Minibinder design against a Nitrospira DUF1902 protein

The binder covers a surface of this DUF1902 domain-containing protein, from an unclassified Nitrospira, where beta strands lie beside a helix. The strands offer mainly hydrophobic and aromatic side chains, while the helix adds acidic and polar ones. Structures and outcomes here are all computed, so statements about binding are predictions rather than measurements.

The target sequence, possibly one domain of the full protein: MKKPASVTLNVLGVREGETWCAIALEMSLLGYGKTFEKAFEDLQETIIAQVTYAIDHHQTIDHIFIPAEPHYFELHARLKSEALKNRFLNRIQSQQTVYRVGSMRVPRIKASSRPEPQPVS

The starting binder, 64 residues long: SLEEILREAVEAFKERGLPLNAFRAGRLTKEDLEEIVREAEKYAGDDGRIRRVIEKLKEAAEAA

Structure prediction before any mutation:
């Protein structure tokens, strides 16, 4: 029995006003919430919805993995480095920061694994 | 604001099981918003919530 494969996504959180937006950088997909944790959960739902749609409509992986602009990846890397430095130096970060970084594991997408679409009643 | 409009659009599309590729991060130029409107219009039908979101996106695109 094969283990299900998974993909790890880089997540950037941005707070604007009272709302957080979580971005899965490899997919450019968005989640929203009043906290980063809620936005992260909403992002998981967004990813599931998009993957489900892609499978149901026989879309290839290229319709799902559309990466965000490179500057998002650069920002994420810089913020991750700063967060690691702060933990190493035992520094307390502001609870009112407008950025967060994280990662998310999702099941591997198999939308293009079928050789031919088949009708389903 | 544009972000509030985009949030509402994503919520409406998720609720209806519609594709979310149009609402990708960083698509904020006038040309991006016009493409978002064209894509969203494919799925609007007679759904009142989606139509309201499209109207707001059109207004944002004209102002961009």
């Amino acid at each position: 029995m094969k283990k299900p494969a998974s993909v790890t996504l880089n997540v950037l959180g941005v707070r604007e006003g009272e709302t957080w937006c979580a971005i899965a950088l490899e997919m450019s997909l968005l989640g929203y919430g009043k906290t980063f944790e809620k936005a992260f959960e909403d992002l998981q739902e967004t990813i599931i919805a998009q993957v489900t749609y892609a499978i149901d409509h026989h879309q290839t992986i290229d319709h799902i993995f559309i990466p965000a602009e490179p500057h998002y990846f650069e920002l994420h890397a810089r913020l991750k480095s700063e967060a690691l430095k702060n933990r190493f130096l035992n520094r307390i970060q502001s609870q009112q920061t407008v950025y967060r970084v994280g990662s998310m594991r999702v099941p591997r997408i198999k939308a293009s694994s079928r050789p031919e679409p088949q009708p389903v009643s | 604001s544009l972000e509030e409009i985009l949030r509402e659009a994503v919520e409406a599309f998720k609720e209806r099981g519609l594709p979310l590729n149009a609402f990708r991060a960083g698509r904020l130029t006038k040309e991006d918003l016009e493409e978002i409107v064209r894509e969203a219009e494919k799925y609007a039908g007679d759904d009142g919530r989606i139509r309201r979101v499209i109207e707001k996106l059109k207004e944002a695109a004209e102002a961009a």

The binder's first helix runs past target E16 and Y32 to D42 and T46. The loop that follows reaches target Q50, Y53 and H63, then strand residue S28 and nearby Y72. Replacements always refer to the binder, and each variant is built on and compared with the incumbent, the best design so far.

Given K14R, the model expects greatly diminished binding. The lysine, in the first helix, forms a salt bridge with target D42, hydrogen-bonds to the D42 backbone and to T46, and rests against T46. Arginine keeps the charge, yet the variant cannot be placed reliably on the target. The contacts do not explain why.

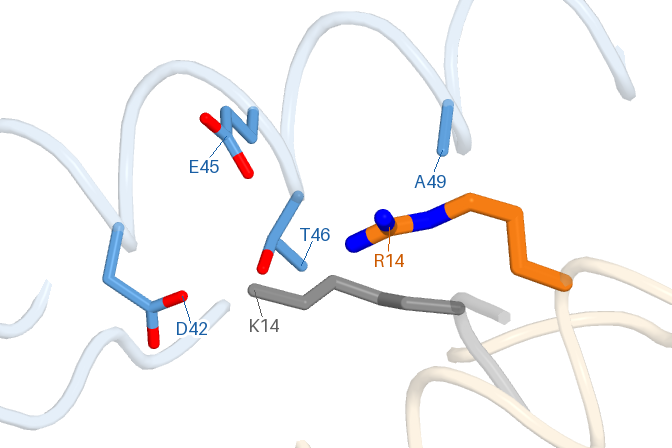
K14R near target D42, E45, T46 and A49, with the old side chain gray, the new one orange and target residues blue. These views use one predicted model apiece and draw its polar contacts as dashes; some don't hold up in repeat predictions, and the text doesn't count them.

The modeled complex suggests that R7Q with K14N loosens binding sharply, and no dependable pose emerges. Binder R7 lies against target Y32, an aromatic partner that suits arginine, while K14 pairs with D42. Two shorter, neutral amides plausibly weaken both holds, though their effects cannot be separated.

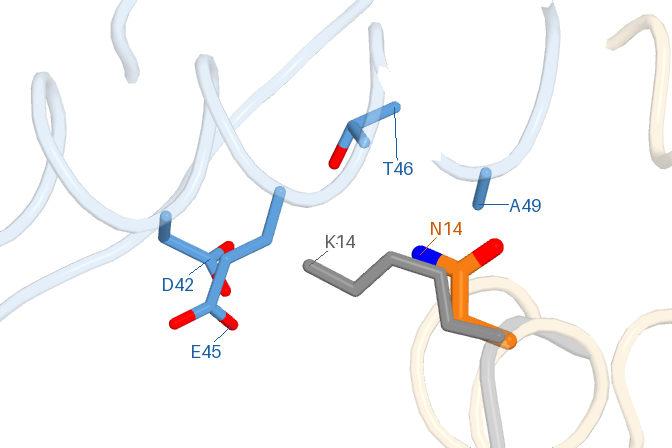
K14N laid onto the incumbent's pose, with target D42, E45, T46 and A49.

For E3S with V10I, predicted affinity is improved. Near the start of the first helix, binder E3 sits close to the like charge of target E16, and serine turns that repulsion into a hydrogen bond. Binder V10 touches only Y32, whereas the larger isoleucine reaches L30 too. In the loop, N21 now bonds to target Q50 through its backbone instead of its side chain, and A25 loses a backbone bond to target S28. Either replacement could account for the gain, and both enter the incumbent.

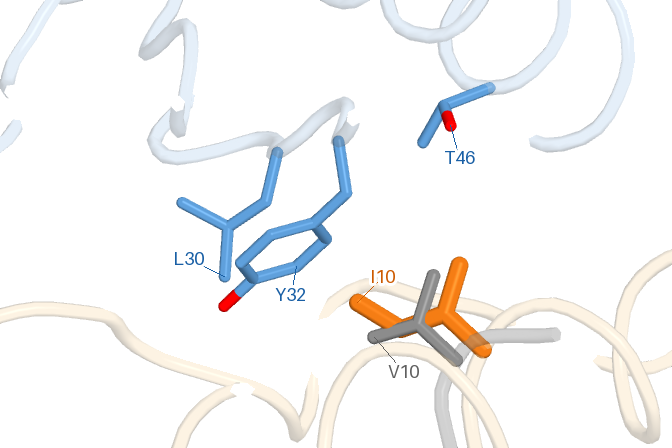
V10I with target L30, Y32 and T46.

With G17A, the model expects much weaker binding and finds no convincing placement. This glycine, at the start of the binder's loop, only grazes target Y53. Glycine allows backbone angles that strain other residues, so the cost probably lies in the shape of the turn.

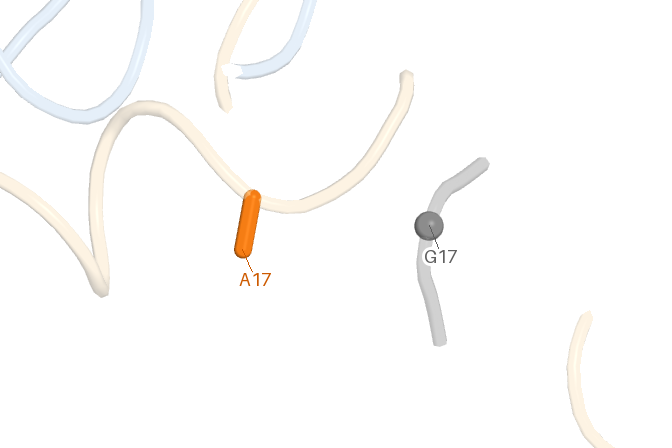
G17A laid onto the incumbent's pose, with no target residue close enough to draw.

Modeling suggests that F23Y weakens binding greatly. The phenylalanine, in the binder's loop, makes only slight contact with target S28 and L30, and with tyrosine the arrangement of the complex becomes uncertain. The added hydroxyl may lack room or a polar partner.

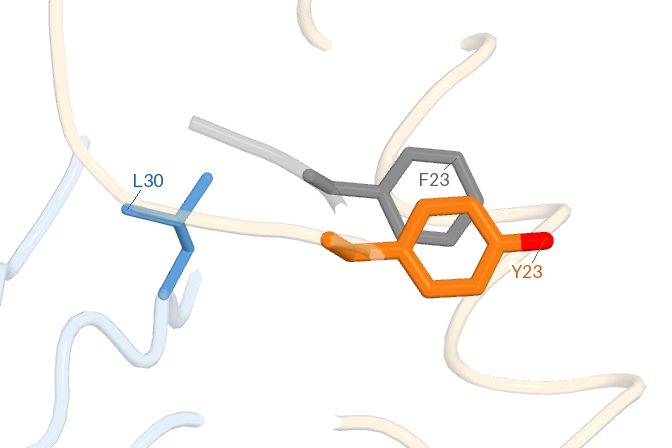
F23Y beside target L30.

Predicted affinity for R7A with K14M is severely compromised, with no trustworthy pose. Alanine removes most of the side chain that meets target Y32. Methionine has roughly the reach of lysine but cannot form its salt bridge with D42, which suggests that length alone is insufficient, although the loss at position 7 could equally be responsible.

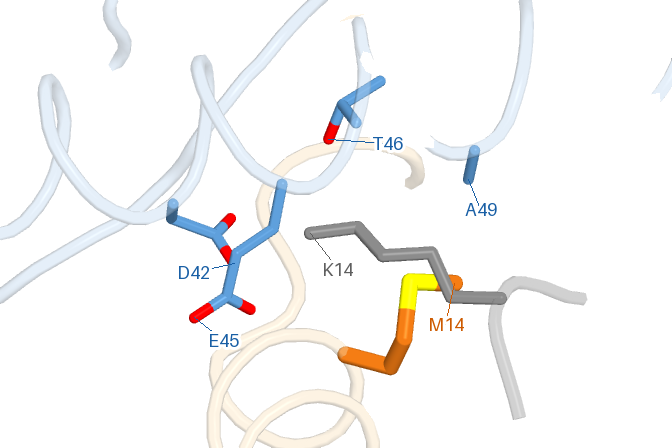
K14M laid onto the incumbent's pose, with target D42, E45, T46 and A49.

Given P19V, expected binding drops steeply. The proline ring in the binder's loop rests on target Y53, and the valine variant has no well-defined position on the target. Valine is also hydrophobic, so proline's ring shape or its restraint on the backbone is the likelier requirement.

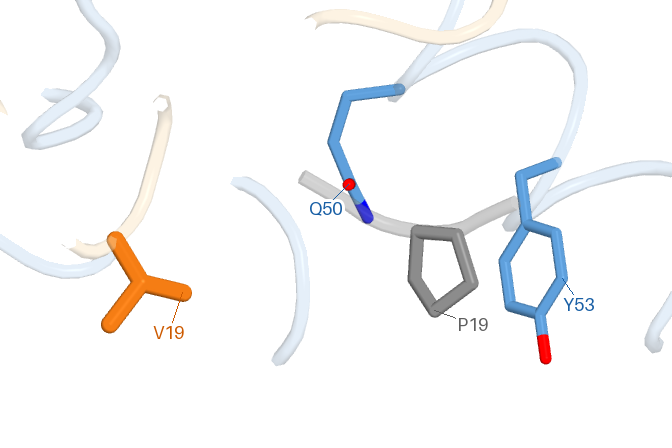
P19V laid onto the incumbent's pose, with target Q50 and Y53.

The modeled complex suggests that L6F with K14R tightens binding. Binder L6, in the first helix, scarcely reaches target Y32, while phenylalanine lies against both L30 and Y32. R14 keeps lysine's salt bridge to D42 and its hydrogen bonds to the D42 backbone and T46, and extends along E45 and A49. Meanwhile binder I10 loses L30, and N21 loses target I66. Since K14R alone fares so poorly in the starting design, its effect appears to depend on context, perhaps on F6 or on the earlier S3 and I10. Both replacements are carried forward.

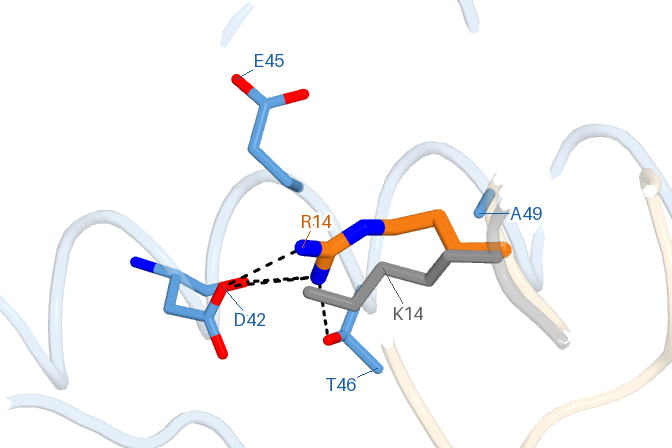
K14R with target D42, E45, T46 and A49.

For L20P, predicted affinity is higher. The leucine, in the binder's loop, touches target T46 and makes a backbone hydrogen bond to Q50. Proline gives up that bond but nestles against T46, A49 and Q50. Binder I10 and A25 gain contact with L30, and R14 with T46, while F6 leaves Y32 and G26 loses its backbone bond to Y72. A compact ring that fits the target helix and stiffens the loop seems to outweigh the lost bonds. P20 joins the incumbent.

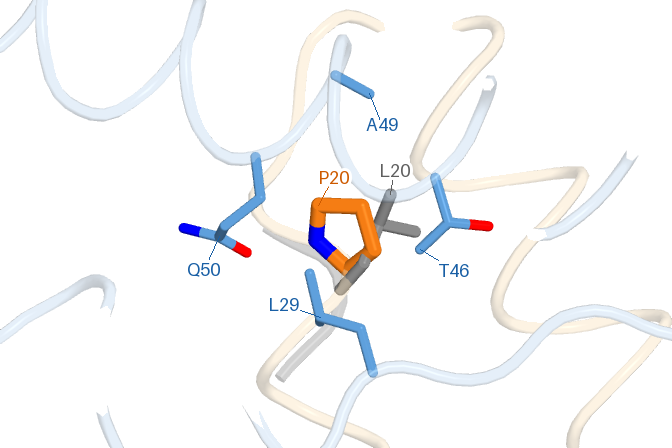
L20P with target L29, T46, A49 and Q50.

With F6W and P20F together, the model expects far poorer binding and cannot settle on a pose. Binder F6 sits against target L30, and P20 against T46, A49 and Q50. Both replacements add bulk where contact already exists, so crowding at either site is plausible.

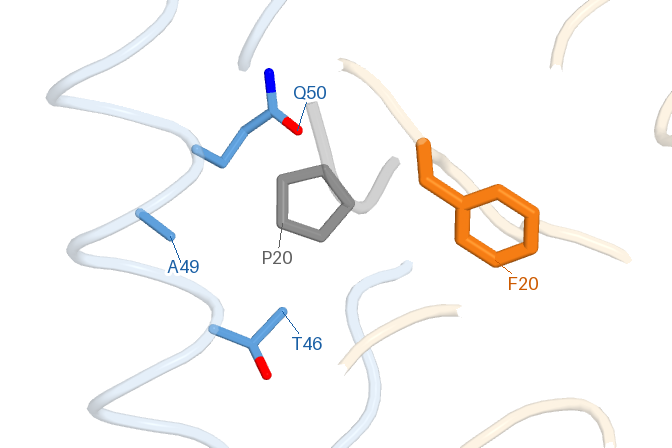
P20F laid onto the incumbent's pose, with target T46, A49 and Q50.

Modeling suggests that F23Y with Y43R loosens binding substantially. Binder F23 just brushes target S28 and L30, and Y43, in the second helix, is at the fringe of target Y53. No reliable complex results. F23Y does comparable harm alone, so little can be concluded about Y43R.

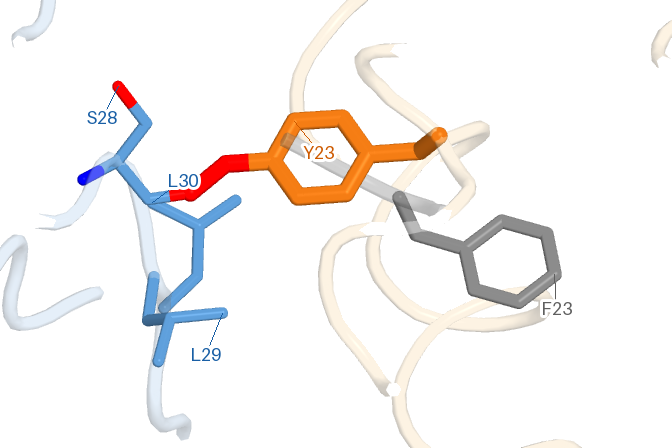
F23Y with target S28, L29 and L30.

Predicted affinity for G26Q is much reduced, and the binder's placement is unresolved. This loop glycine has only marginal contact with target E69 and Y72. Those contacts explain little, but glutamine may crowd the site or disfavor the backbone shape that glycine permits.

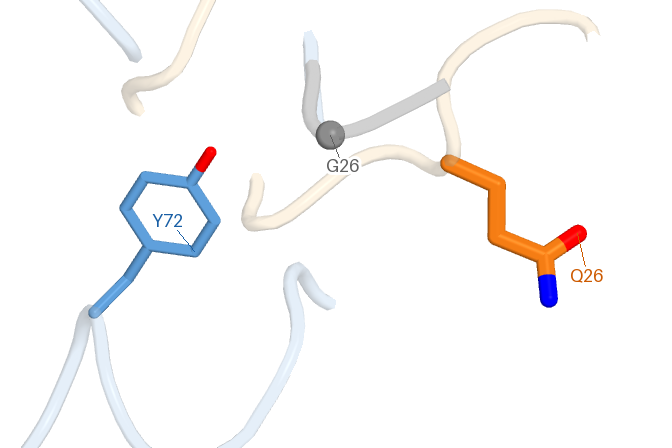
G26Q laid onto the incumbent's pose, beside target Y72.

Given R7T with A25T, the model expects a large loss of binding and yields no credible pose. Binder A25 touches target L30 and shares a backbone hydrogen bond with S28, a close approach that branched threonine could obstruct. Threonine at position 7 is also much shorter than the arginine that reaches Y32. Either could be the cause.

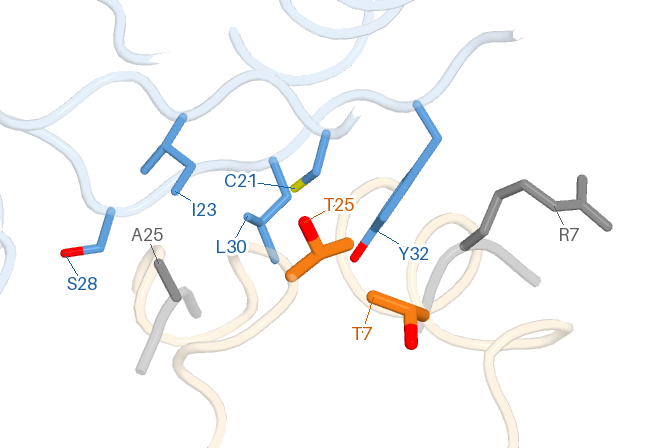
A25T and R7T laid onto the incumbent's pose, with target C21, I23, S28, L30 and Y32.

Modeling P19V again, now beside P20, suggests far looser binding. The proline's contact with target Y53 again gives way to an uncertain pose, so a neighboring proline apparently cannot stand in for this one.

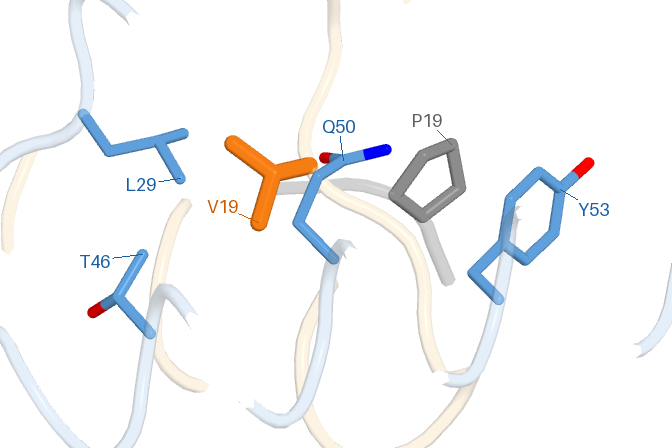
P19V laid onto the incumbent's pose, with target L29, T46, Q50 and Y53.

For S3M with P20V, predicted affinity is lower, though the binder retains a defined pose. Methionine trades serine's hydrogen bond to target E16 for packing against E16, T19 and Y32. Valine restores the backbone bond to Q50 and still touches T46 and Q50, but misses A49. Binder F6 regains Y32, A25 meets Y72, and G26 bonds to Y72 again, while R24 loses S28 and I66, and R14 stops pressing against T46. The new contacts apparently do not repay the losses, and neither replacement can be singled out.

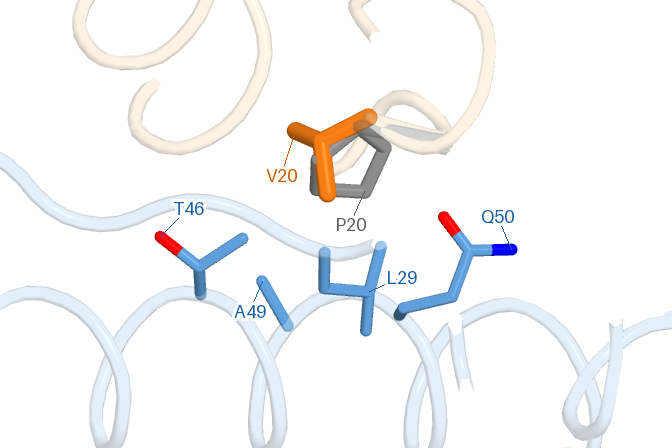
P20V with target L29, T46, A49 and Q50.

With R14Y and P20W, expected binding is greatly diminished, and no pose can be trusted. Tyrosine cannot reproduce arginine's salt bridge with target D42, and tryptophan puts a large ring system where proline fits against T46, A49 and Q50. Lost charge, crowding or both could explain the result.

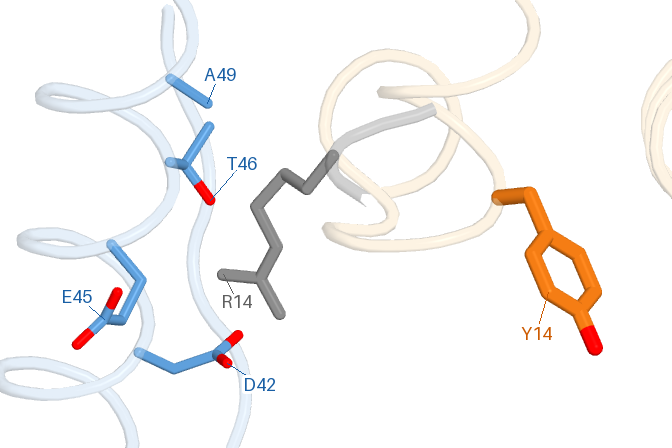
R14Y laid onto the incumbent's pose, with target D42, E45, T46 and A49.

The best design overall carries E3S, L6F, V10I, K14R and L20P. It is predicted to bind far better than the starting binder, and its interface is modeled with confidence.

Its sequence: SLSEIFREAIEAFRERGLPPNAFRAGRLTKEDLEEIVREAEKYAGDDGRIRRVIEKLKEAAEAA

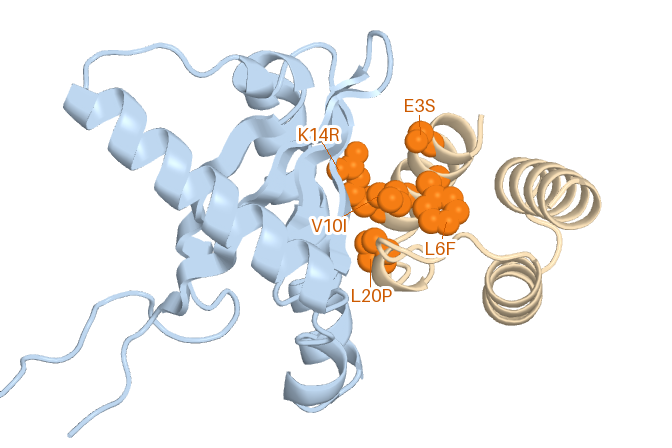
The whole final complex, with the target pale blue, the binder pale orange and side chains that differ from the start as orange spheres.

Along the binder's first helix, the predictions favor a small, neutral hydrogen-bonding residue at position 3 opposite target E16, and sizable hydrophobic residues at 6 and 10, with F6 covering L30 and I10 touching L30 and T46. They favor arginine at 7 against Y32, and a long, positive side chain at 14 for D42 and T46, where arginine suits only some backgrounds. Most of this evidence comes from paired replacements, so individual contributions remain uncertain.

In the loop, the predictions favor proline at 19 against target Y53 and at 20 against T46, A49 and Q50. Binder N21 bonds to Q50 and the H63 backbone, R24 lies against S28 and I66, and a small A25 sits close to S28 and L30. The changes to avoid are giving side chains to G17 or G26, adding a hydroxyl to F23 and exchanging P19 for valine. Less certainly, the predictions also disfavor large aromatics at 20, shorter residues at 7 and neutral ones at 14.